# Mutating an antibody Fv against a Patescibacteria four-helix bundle protein

The target is a four-helix bundle protein from a Patescibacteria bacterium: MAQYSHLPIYIKTYEFIKFVYRVVQQFRKEYKYSLGAELQQIIWQVLDEIIQTNSLPDSQKKEGIEKISRLFDKFKIRFRLAYEIGLITSKKFSQAQKEFGG

The starting Fv, numbered sequentially along each chain: VH: EVQLQQSGPELVKPGASVKISCKASGYISTDVLFNWVKQSHGKNLEWIGLISLVLGGVRYNQKFKGKATLTVDKSSRTAYMELLSLTSEDSAVYYCARELTSELYFDVWGAGTTVTVSS VL: DIQMTQTTSSLSASLGDRVTISCRASQDRDIAVHWYQQKPDGTVNLLIFYDDKLQSGVPSRFSGSGSGTDYSLTISNLEQEDIATYFCQQDDGIPVTFGGGTKLEIK

Modelled complex:
């Protein structure tokens, strides 16, 4: 078992990836493999960057943490768009904020 | 702390247009949606539309297409709403309200701008 | 479009009372509901978001509940400062709609 798999941010992000896959499964086909795939790809990049940043010396972690934050920002914009065009209900959007907000 | 500063009251004649403003002050760390809401005679609130401060995207309530035009000036962090071809039915208080792109609710409201259309 | 109905337009209650304000959606479309307070001077404040979450700085005597088409705002231990009109809002995409408002007065 890799050392990073016990980190709270890793665990939370992994659970969020599962949530994102469940949500994208319900997208209309014309969006599932475009916007849906983008959401999935970005959240995987977040997890990958968490793993990479955890392996850095403490003096170098700041840049990795900032990149994680920028990736989450890219995700949030696309997640909002999915809500705006009717792929995600407001209840599902609010559930994401209540359970995984941050 | 964020505040929304709306322009002052407007008294205008039927058929004219008016442009009212809403300036965001304070620290803004993420993109902001300026929402506009009409309140007639202290009664119902009607959503007019929204505009993104950073991205500039607009969305309108279909009821207000052709009546309202939303614009934004990024450098001054000011949203504008222009109301066209005014009638007495456009007399109302118009609110701007902040919506963060990560949320779905309006967490900060301006004080409102009263528009009075009279001959 | 989803219409939000607040059938009670005006409500009178005594200080210390528990008051419940209702809001009904015209359709069950898996919506989130928010509640706003408009003071007599026109000032509008967010009270409750995402059905039941209390906004920072709002007294804990305010609470929200509901699911499906039926939502409510409850004010326990009513205080003089609670004189206001209360609006629900839904956000099932476009357009955002508000309830007609419930004006709360102290007898």
């Amino acid at each position: 078992m890799a050392q990073y798999s016990h980190l709270p941010i890793y665990i939370k992000t992994y659970e969020f990836i599962k949530f994102v896959y469940r949500v994208v499964q319900q997208f209309r086909k014309e969006y599932k493999y475009s916007l849906g795939a983008e959401l999935q790809q970005i959240i995987w990049q977040v997890l990958d960057e968490i793993i990479q940043t955890n392996s850095l010396p403490d003096s170098q972690k700041k840049e990795g943490i900032e990149k994680i934050s920028r990736l989450f920002d890219k995700f949030k914009i696309r997640f909002r768009l999915a809500y705006e065009i009717g792929l995600i209900t407001s209840k599902k959007f609010s559930q994401a904020q209540k359970e995984f907000g941050g | 702390e964020v505040q929304l500063q709306q322009s002052g009251p407007e008294l205008v004649k039927p058929g004219a247009s008016v442009k009212i403003s809403c300036k965001a002050s304070g620290y803004i760390s993420t993109d902001v949606l300026f929402n506009w809401v009409k309140q007639s005679h202290g009664k119902n609130l009607e959503w007019i539309g929204l505009i993104s401060l950073v991205l500039g995207g607009v969305r309108y309530n279909q009821k207000f297409k052709g009546k309202a035009t939303l614009t934004v000036d990024k450098s001054s962090r000011t949203a504008y709403m222009e109301l066209l071809s005014l009638t007495s039915e456009d007399s109302a208080v118009y609110y701007c309200a902040r919506e963060l792109t990560s949320e779905l609710y309006f967490d900060v409201w301006g004080a409102g701008t009263t528009v009075t259309v009279s001959s | 479009d989803i219409q939000m109905t607040q059938t009670t337009s005006s409500l009178s209650a005594s200080l210390g009372d528990r008051v419940t304000i209702s809001c009904r959606a015209s359709q069950d479309r898996d919506i989130a509901v928010h509640w706003y307070q408009q003071k007599p001077d026109g000032t509008v404040n967010l009270l409750i978001f995402y059905d039941d979450k209390l906004q920072s700085g709002v007294p804990s005597r305010f609470s929200g509940s509901g699911s499906g088409t039926d939502y409510s705002l409850t004010i326990s231990n009513l205080e003089q400062e609670d004189i206001a009109t209360y609006f629900c809002q839904q956000d099932d995409g476009i357009p955002v709609t508000f309830g007609g408002g419930t004006k709360l007065e102290i007898k």

Every structure here, and every gain, loss or tie in binding, is computed rather than measured.

## Step 1: heavy Leu33 to Tyr

Heavy Leu33, in CDR-H1, only grazes target Arg80. In the Tyr variant, the predicted interaction is strengthened, making it the current lead. Tyr33 packs on Arg80 and hydrogen-bonds to target Glu84, although heavy Arg59 stops packing there. The ring and hydroxyl probably suit this charged pair better than leucine does.

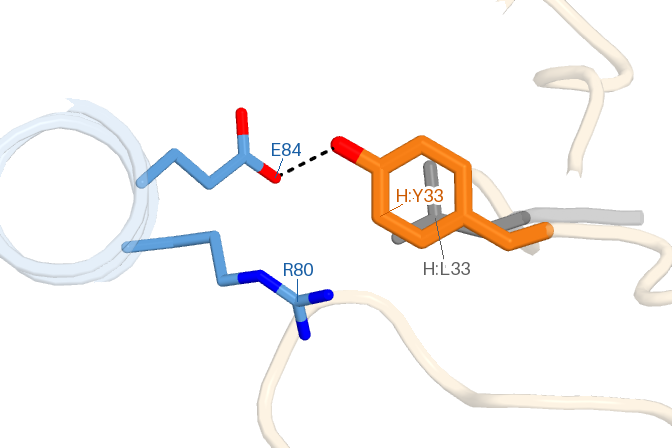
Heavy Leu33 to Tyr beside target Arg80 and Glu84, with the old side chain gray, the new one orange and target residues blue. Only one of the repeated predictions is pictured each time, with dashes for its possible hydrogen bonds; a bond that most other predictions lack is treated as absent in the text.

## Step 2: heavy Glu103 to Arg

Heavy Glu103, in CDR-H3, makes a backbone hydrogen bond to target Arg80. The mutant is expected to bind far less avidly than the current lead and is dropped. It cannot be placed reliably on the target, so contacts offer no explanation.

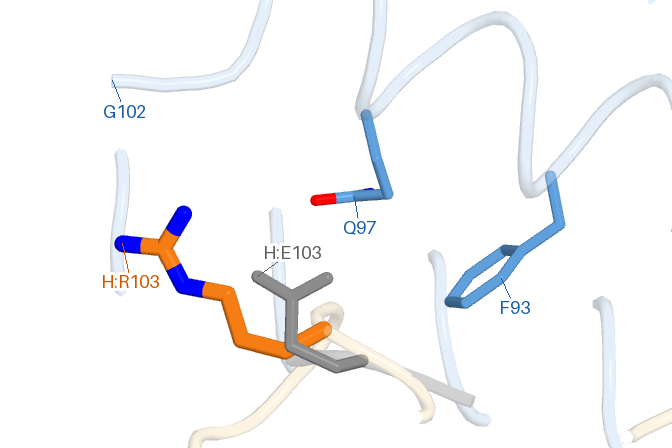
Heavy Glu103 to Arg, with target Phe93, Gln97 and Gly102.

## Step 3: heavy Tyr33 to Asp, light Ala32 to Val, light Val96 to Arg

Heavy Tyr33 engages target Arg80 and Glu84. Light Ala32, in CDR-L1, packs on target Ser90 and makes a backbone hydrogen bond to it, while light Val96, in CDR-L3, has no consistent contact. In predicted binding, the trio is neither a gain nor a loss, so the lead stands. Asp33 loses steady contact, Val32 packs on target Ser90 and Lys91, and Arg96 brushes target Tyr83. Losses and gains may cancel.

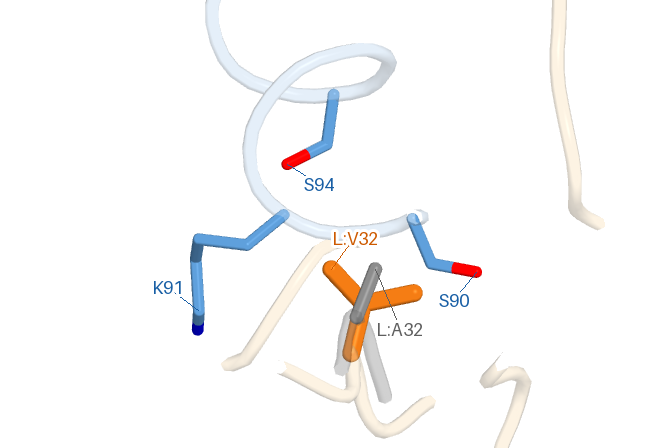
Light Ala32 to Val, with target Ser90, Lys91 and Ser94.

## Step 4: heavy Thr101 to Ile, light Lys53 to Glu

Heavy Thr101, in CDR-H3, makes a backbone hydrogen bond to target Arg80, and light Lys53, in CDR-L2, packs on target Lys98. In this variant, the modelled interaction is strengthened, and both mutations join the lead. Ile101 lightly touches target Ile77, Arg80 and Phe93, Glu53 still packs on Lys98, and heavy Ser102 gains packing on target Lys76. Isoleucine may suit its partly hydrophobic surroundings, and glutamate may relieve repulsion between lysines, but their effects cannot be separated.

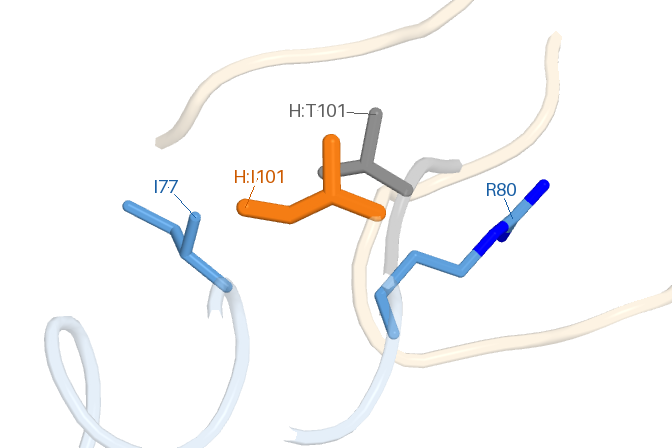
Heavy Thr101 to Ile, with target Ile77 and Arg80.

## Step 5: heavy Tyr33 to His, light Asp30 to Glu, light Ile31 to Phe

Heavy Tyr33 spans target Arg80 and Glu84. In CDR-L1, light Asp30 packs and hydrogen-bonds with target Thr89 and Lys91 and forms a salt bridge with target Lys92; light Ile31 makes a backbone hydrogen bond to Lys91. The mutant should bind far less avidly than the lead, by prediction, and is discarded.

His33 hydrogen-bonds to Arg80 but misses Glu84. Phe31 keeps its backbone bond, while Glu30 loses the salt bridge and Lys91 packing. Light Ala32 also stops packing on target Ser90. Despite new hydrogen bonds, including light Tyr71 to Lys91, the larger side chains may spoil CDR-L1's fit.

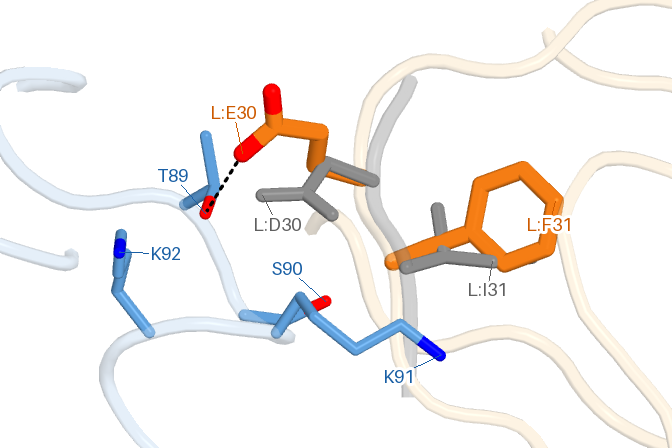
Light Asp30 to Glu and Ile31 to Phe, with target Thr89, Ser90, Lys91 and Lys92.

## Step 6: heavy Tyr33 to Trp, Ile101 to Ser and Leu104 to Tyr

Heavy Tyr33 contacts target Arg80 and Glu84, and heavy Ile101 skims target Ile77, Arg80 and Phe93. Heavy Leu104, in CDR-H3, packs among target Arg80, Tyr83, Ser90 and Phe93. For computed binding, this set is a large step backward, and the lead is unchanged. No dependable pose emerges. Tyrosine might crowd leucine's niche, but any of the mutations could be responsible.

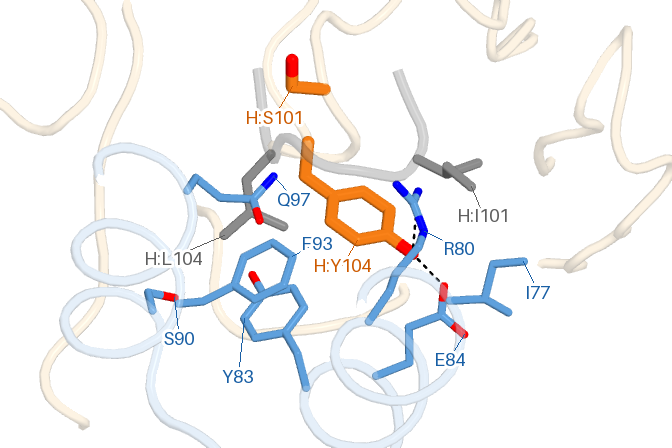
Heavy Leu104 to Tyr and Ile101 to Ser, with target residues including Ile77, Arg80, Tyr83 and Phe93.

## Step 7: heavy Tyr33 to Trp, heavy Ser102 to Asn, light Asp91 to Met

Heavy Tyr33 again contacts target Arg80 and Glu84. Heavy Ser102 packs on target Lys76 and makes a backbone hydrogen bond to target Gln97. Light Asp91, in CDR-L3, hydrogen-bonds to target Tyr83 and Ser90. In this variant, the predicted interaction is weakened, so none is kept. Trp33 retains Arg80 packing without the Glu84 bond, Asn102 makes only glancing contacts, and Met91 keeps just a backbone bond to Tyr83. The lost hydrogen bonds plausibly add up.

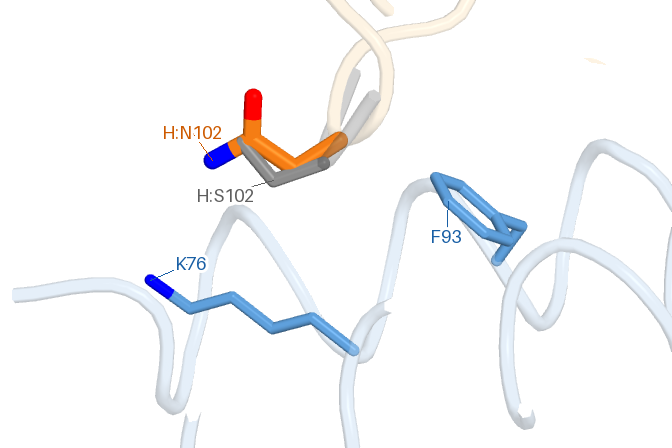
Heavy Ser102 to Asn, with target Lys76 and Phe93.

## Step 8: heavy Leu104 to His, light Asp30 to His

Heavy Leu104 nestles by target Tyr83 and Phe93, while light Asp30 holds target Thr89, Lys91 and Lys92. The mutant is predicted to bind far less avidly than the lead and is set aside. Its placement is uncertain, but histidine may be too polar to replace the leucine, and it lacks aspartate's negative charge.

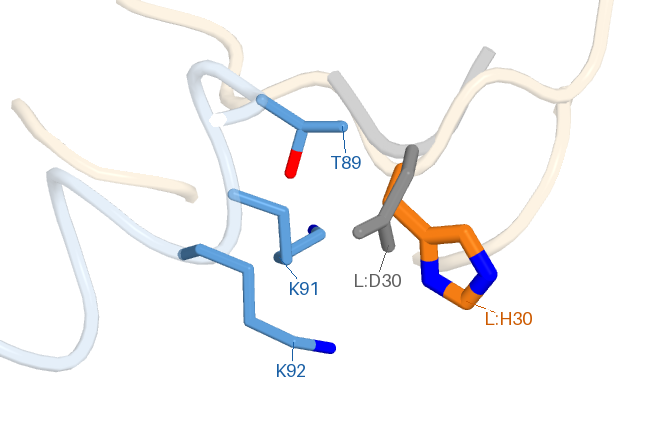
Light Asp30 to His, laid onto the earlier design's pose, with target Thr89, Lys91 and Lys92.

## Step 9: light Ala32 to Val

Light Ala32 has packing and a backbone hydrogen bond with target Ser90. In modelled binding, valine alone is neither a gain nor a loss, and the lead stays. Val32 adds packing on target Lys91 but loses that bond. Elsewhere, heavy Ile101 gains packing on target Ile77, while heavy Ser102 and light Asp91 each give up some contact. It looks like an even trade.

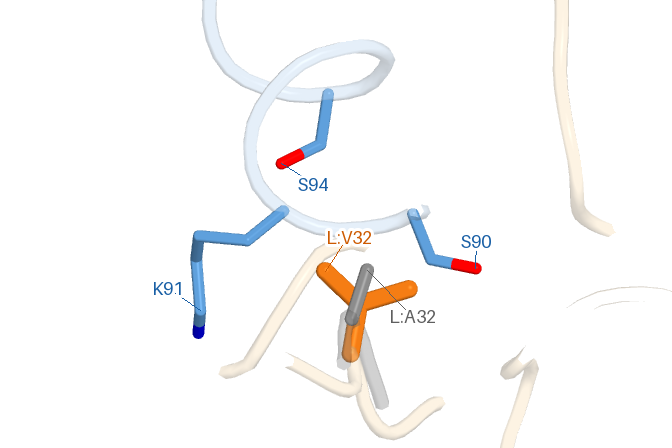
Light Ala32 to Val beside target Ser90, Lys91 and Ser94.

## Step 10: heavy Ser102 to Tyr

Heavy Ser102 contacts target Lys76 and Gln97. In the Tyr variant, the computed interaction is preserved, and the lead keeps serine. Tyr102 reproduces the Lys76 packing and the backbone bond to Gln97, suggesting room for a ring but little reward for it.

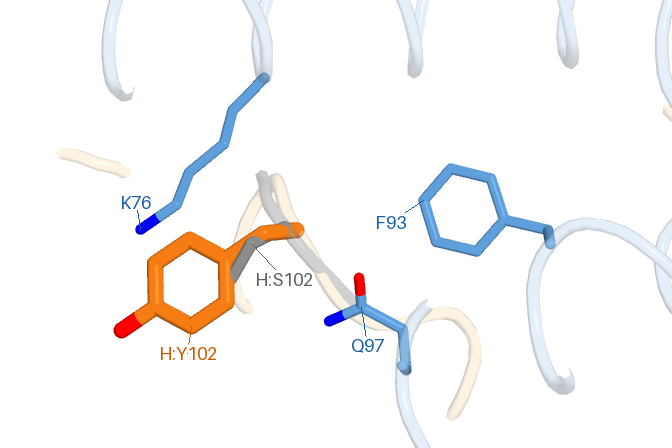
Heavy Ser102 to Tyr, with target Lys76, Phe93 and Gln97.

## Step 11: heavy Glu103 to Gly, light Ala32 to Val

Heavy Glu103 makes its backbone bond to target Arg80, and light Ala32 rests on target Ser90. The mutant is expected to bind much as the lead does, so it is not adopted. Val32 again packs on target Ser90 and Lys91, and Gly103 keeps the Arg80 bond. The glutamate side chain therefore seems dispensable.

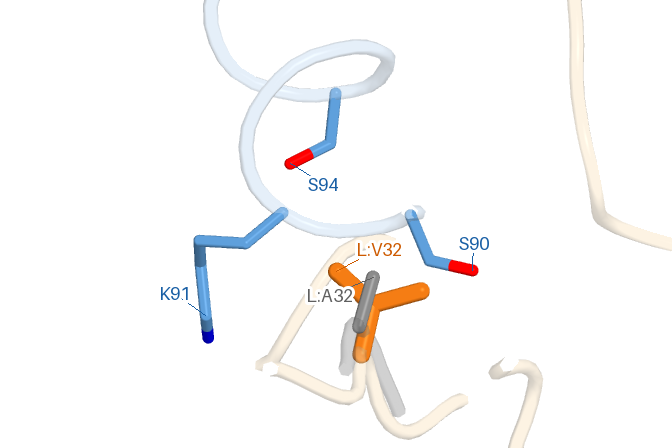
Light Ala32 to Val, shown with target Ser90, Lys91 and Ser94.

## Step 12: light Arg29 to Pro and Asp30 to Glu

Light Arg29 just reaches target Thr89, while light Asp30 grips Thr89, Lys91 and Lys92 on the target. In predicted binding, the pair is a major step backward and is dropped. No trustworthy pose results. Proline may distort CDR-L1, or glutamate may be too long, as step 5 also hints; neither is tested alone.

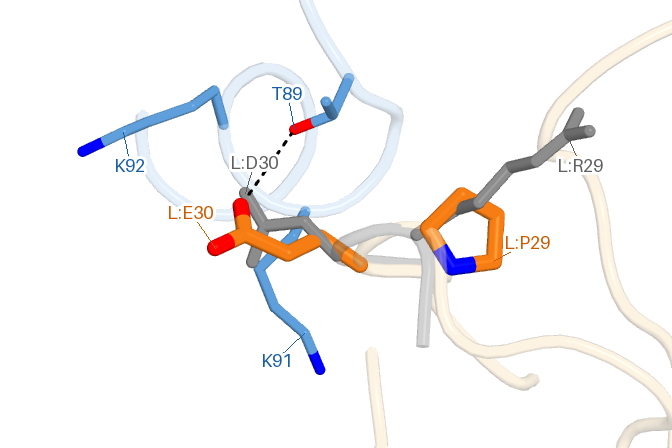
Light Arg29 to Pro and Asp30 to Glu, with target Thr89, Lys91 and Lys92.

## Step 13: light Ala32 to Gly

Light Ala32 packs and hydrogen-bonds with target Ser90. In the Gly variant, the modelled interaction is greatly weakened, so alanine stays. Gly32 only skims target Ser90 and Lys91, and a new backbone bond from light Asp30 to Ser90 does not compensate. Since valine is tolerated, this position probably needs a side chain to fill space or steady the loop.

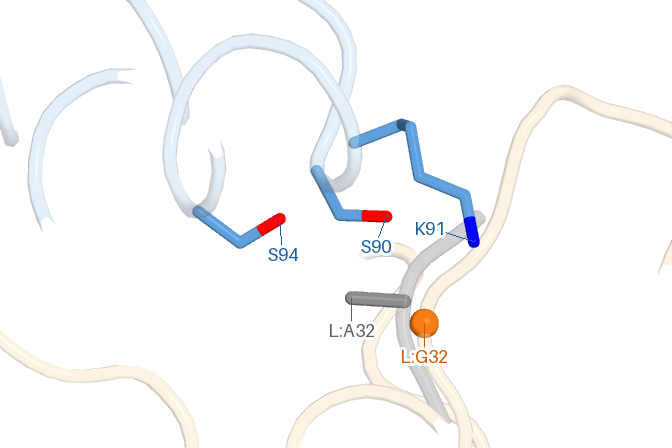
Light Ala32 to Gly, with target Ser90, Lys91 and Ser94.

## Step 14: heavy Asp31 to Leu, heavy Glu103 to Arg, light Ala32 to Val

Heavy Asp31, in CDR-H1, has no lasting target contact. Heavy Glu103 bonds through the backbone to target Arg80, and light Ala32 sits on target Ser90. The mutant is predicted to bind more avidly than the current lead and replaces it.

Leu31 packs on target Asp73 and Ile77, heavy Leu55 and Ile101 gain packing on Ile77, and Ile101 also reaches target Lys76. Arg103 keeps the Arg80 bond and adds packing and a hydrogen bond with target Gln97. Val32 packs on target Ser90 and Lys91. Meanwhile, heavy Ser102 loses its Gln97 bond, and light Tyr50 and Asp52 lose their bonds to target Lys98.

The hydrophobic cluster around Ile77 is a plausible cause, but Leu31 is never tested alone. Arg103 by itself fared very poorly in step 2, so its effect apparently depends on the other changes present.

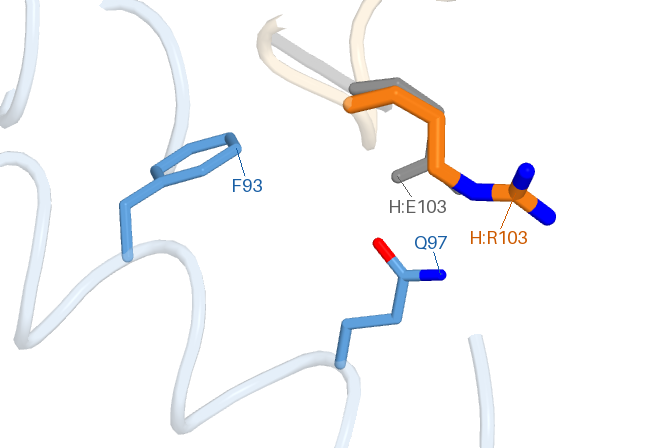
Heavy Glu103 to Arg, with target Phe93 and Gln97.

## Step 15: light Asp92 to Asn

Light Asp92, in CDR-L3, lightly touches target Tyr83 and Ser90. For computed binding, asparagine is neither a gain nor a loss, and the lead stands. Asn92 is equally peripheral, though light Asp30 loses its hydrogen bond to target Thr89. Charge seems to matter little here.

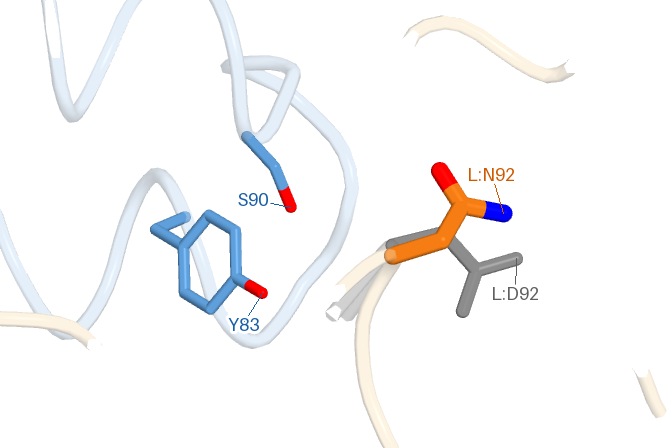
Light Asp92 to Asn, with target Tyr83 and Ser90.

## The resulting design and what the target favors

The best design comes from step 14 and carries heavy Leu31, Tyr33, Ile101 and Arg103 with light Val32 and Glu53. It is predicted to bind far better than the starting Fv, with moderate confidence in the modelled interface.

Its sequence: VH: EVQLQQSGPELVKPGASVKISCKASGYISTLVYFNWVKQSHGKNLEWIGLISLVLGGVRYNQKFKGKATLTVDKSSRTAYMELLSLTSEDSAVYYCARELISRLYFDVWGAGTTVTVSS VL: DIQMTQTTSSLSASLGDRVTISCRASQDRDIVVHWYQQKPDGTVNLLIFYDDELQSGVPSRFSGSGSGTDYSLTISNLEQEDIATYFCQQDDGIPVTFGGGTKLEIK

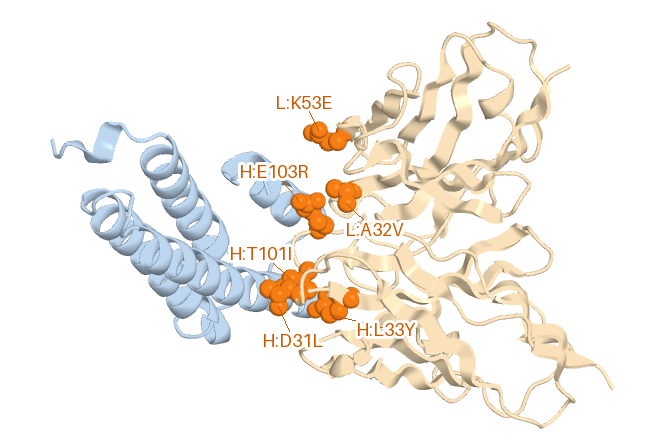
The final complex, with the target pale blue, the binder pale orange and side chains that differ from the start as orange spheres.

On the heavy chain, the predictions favor aliphatic side chains at 31, 55 and 101 around target Ile77, and Leu104 against target Tyr83 and Phe93. Tyr33 suits target Arg80 and Glu84, alongside the salt bridge from heavy Glu99 to Arg80. Heavy 102 accepts serine or tyrosine, and heavy 103 needs testing in context.

On the light chain, they favor Asp30 and Asp51 near target Lys91, alanine or valine at 32 against target Ser90, and Asp91 hydrogen-bonding to target Tyr83. Glu53 near target Lys98 is plausible, though never isolated.

The clearest changes to avoid are glycine at light 32 and heavy Arg103 introduced alone. Replacing light Asp30 or heavy Leu104 also looks risky: every such variant is predicted to bind far worse, although each carries other mutations too.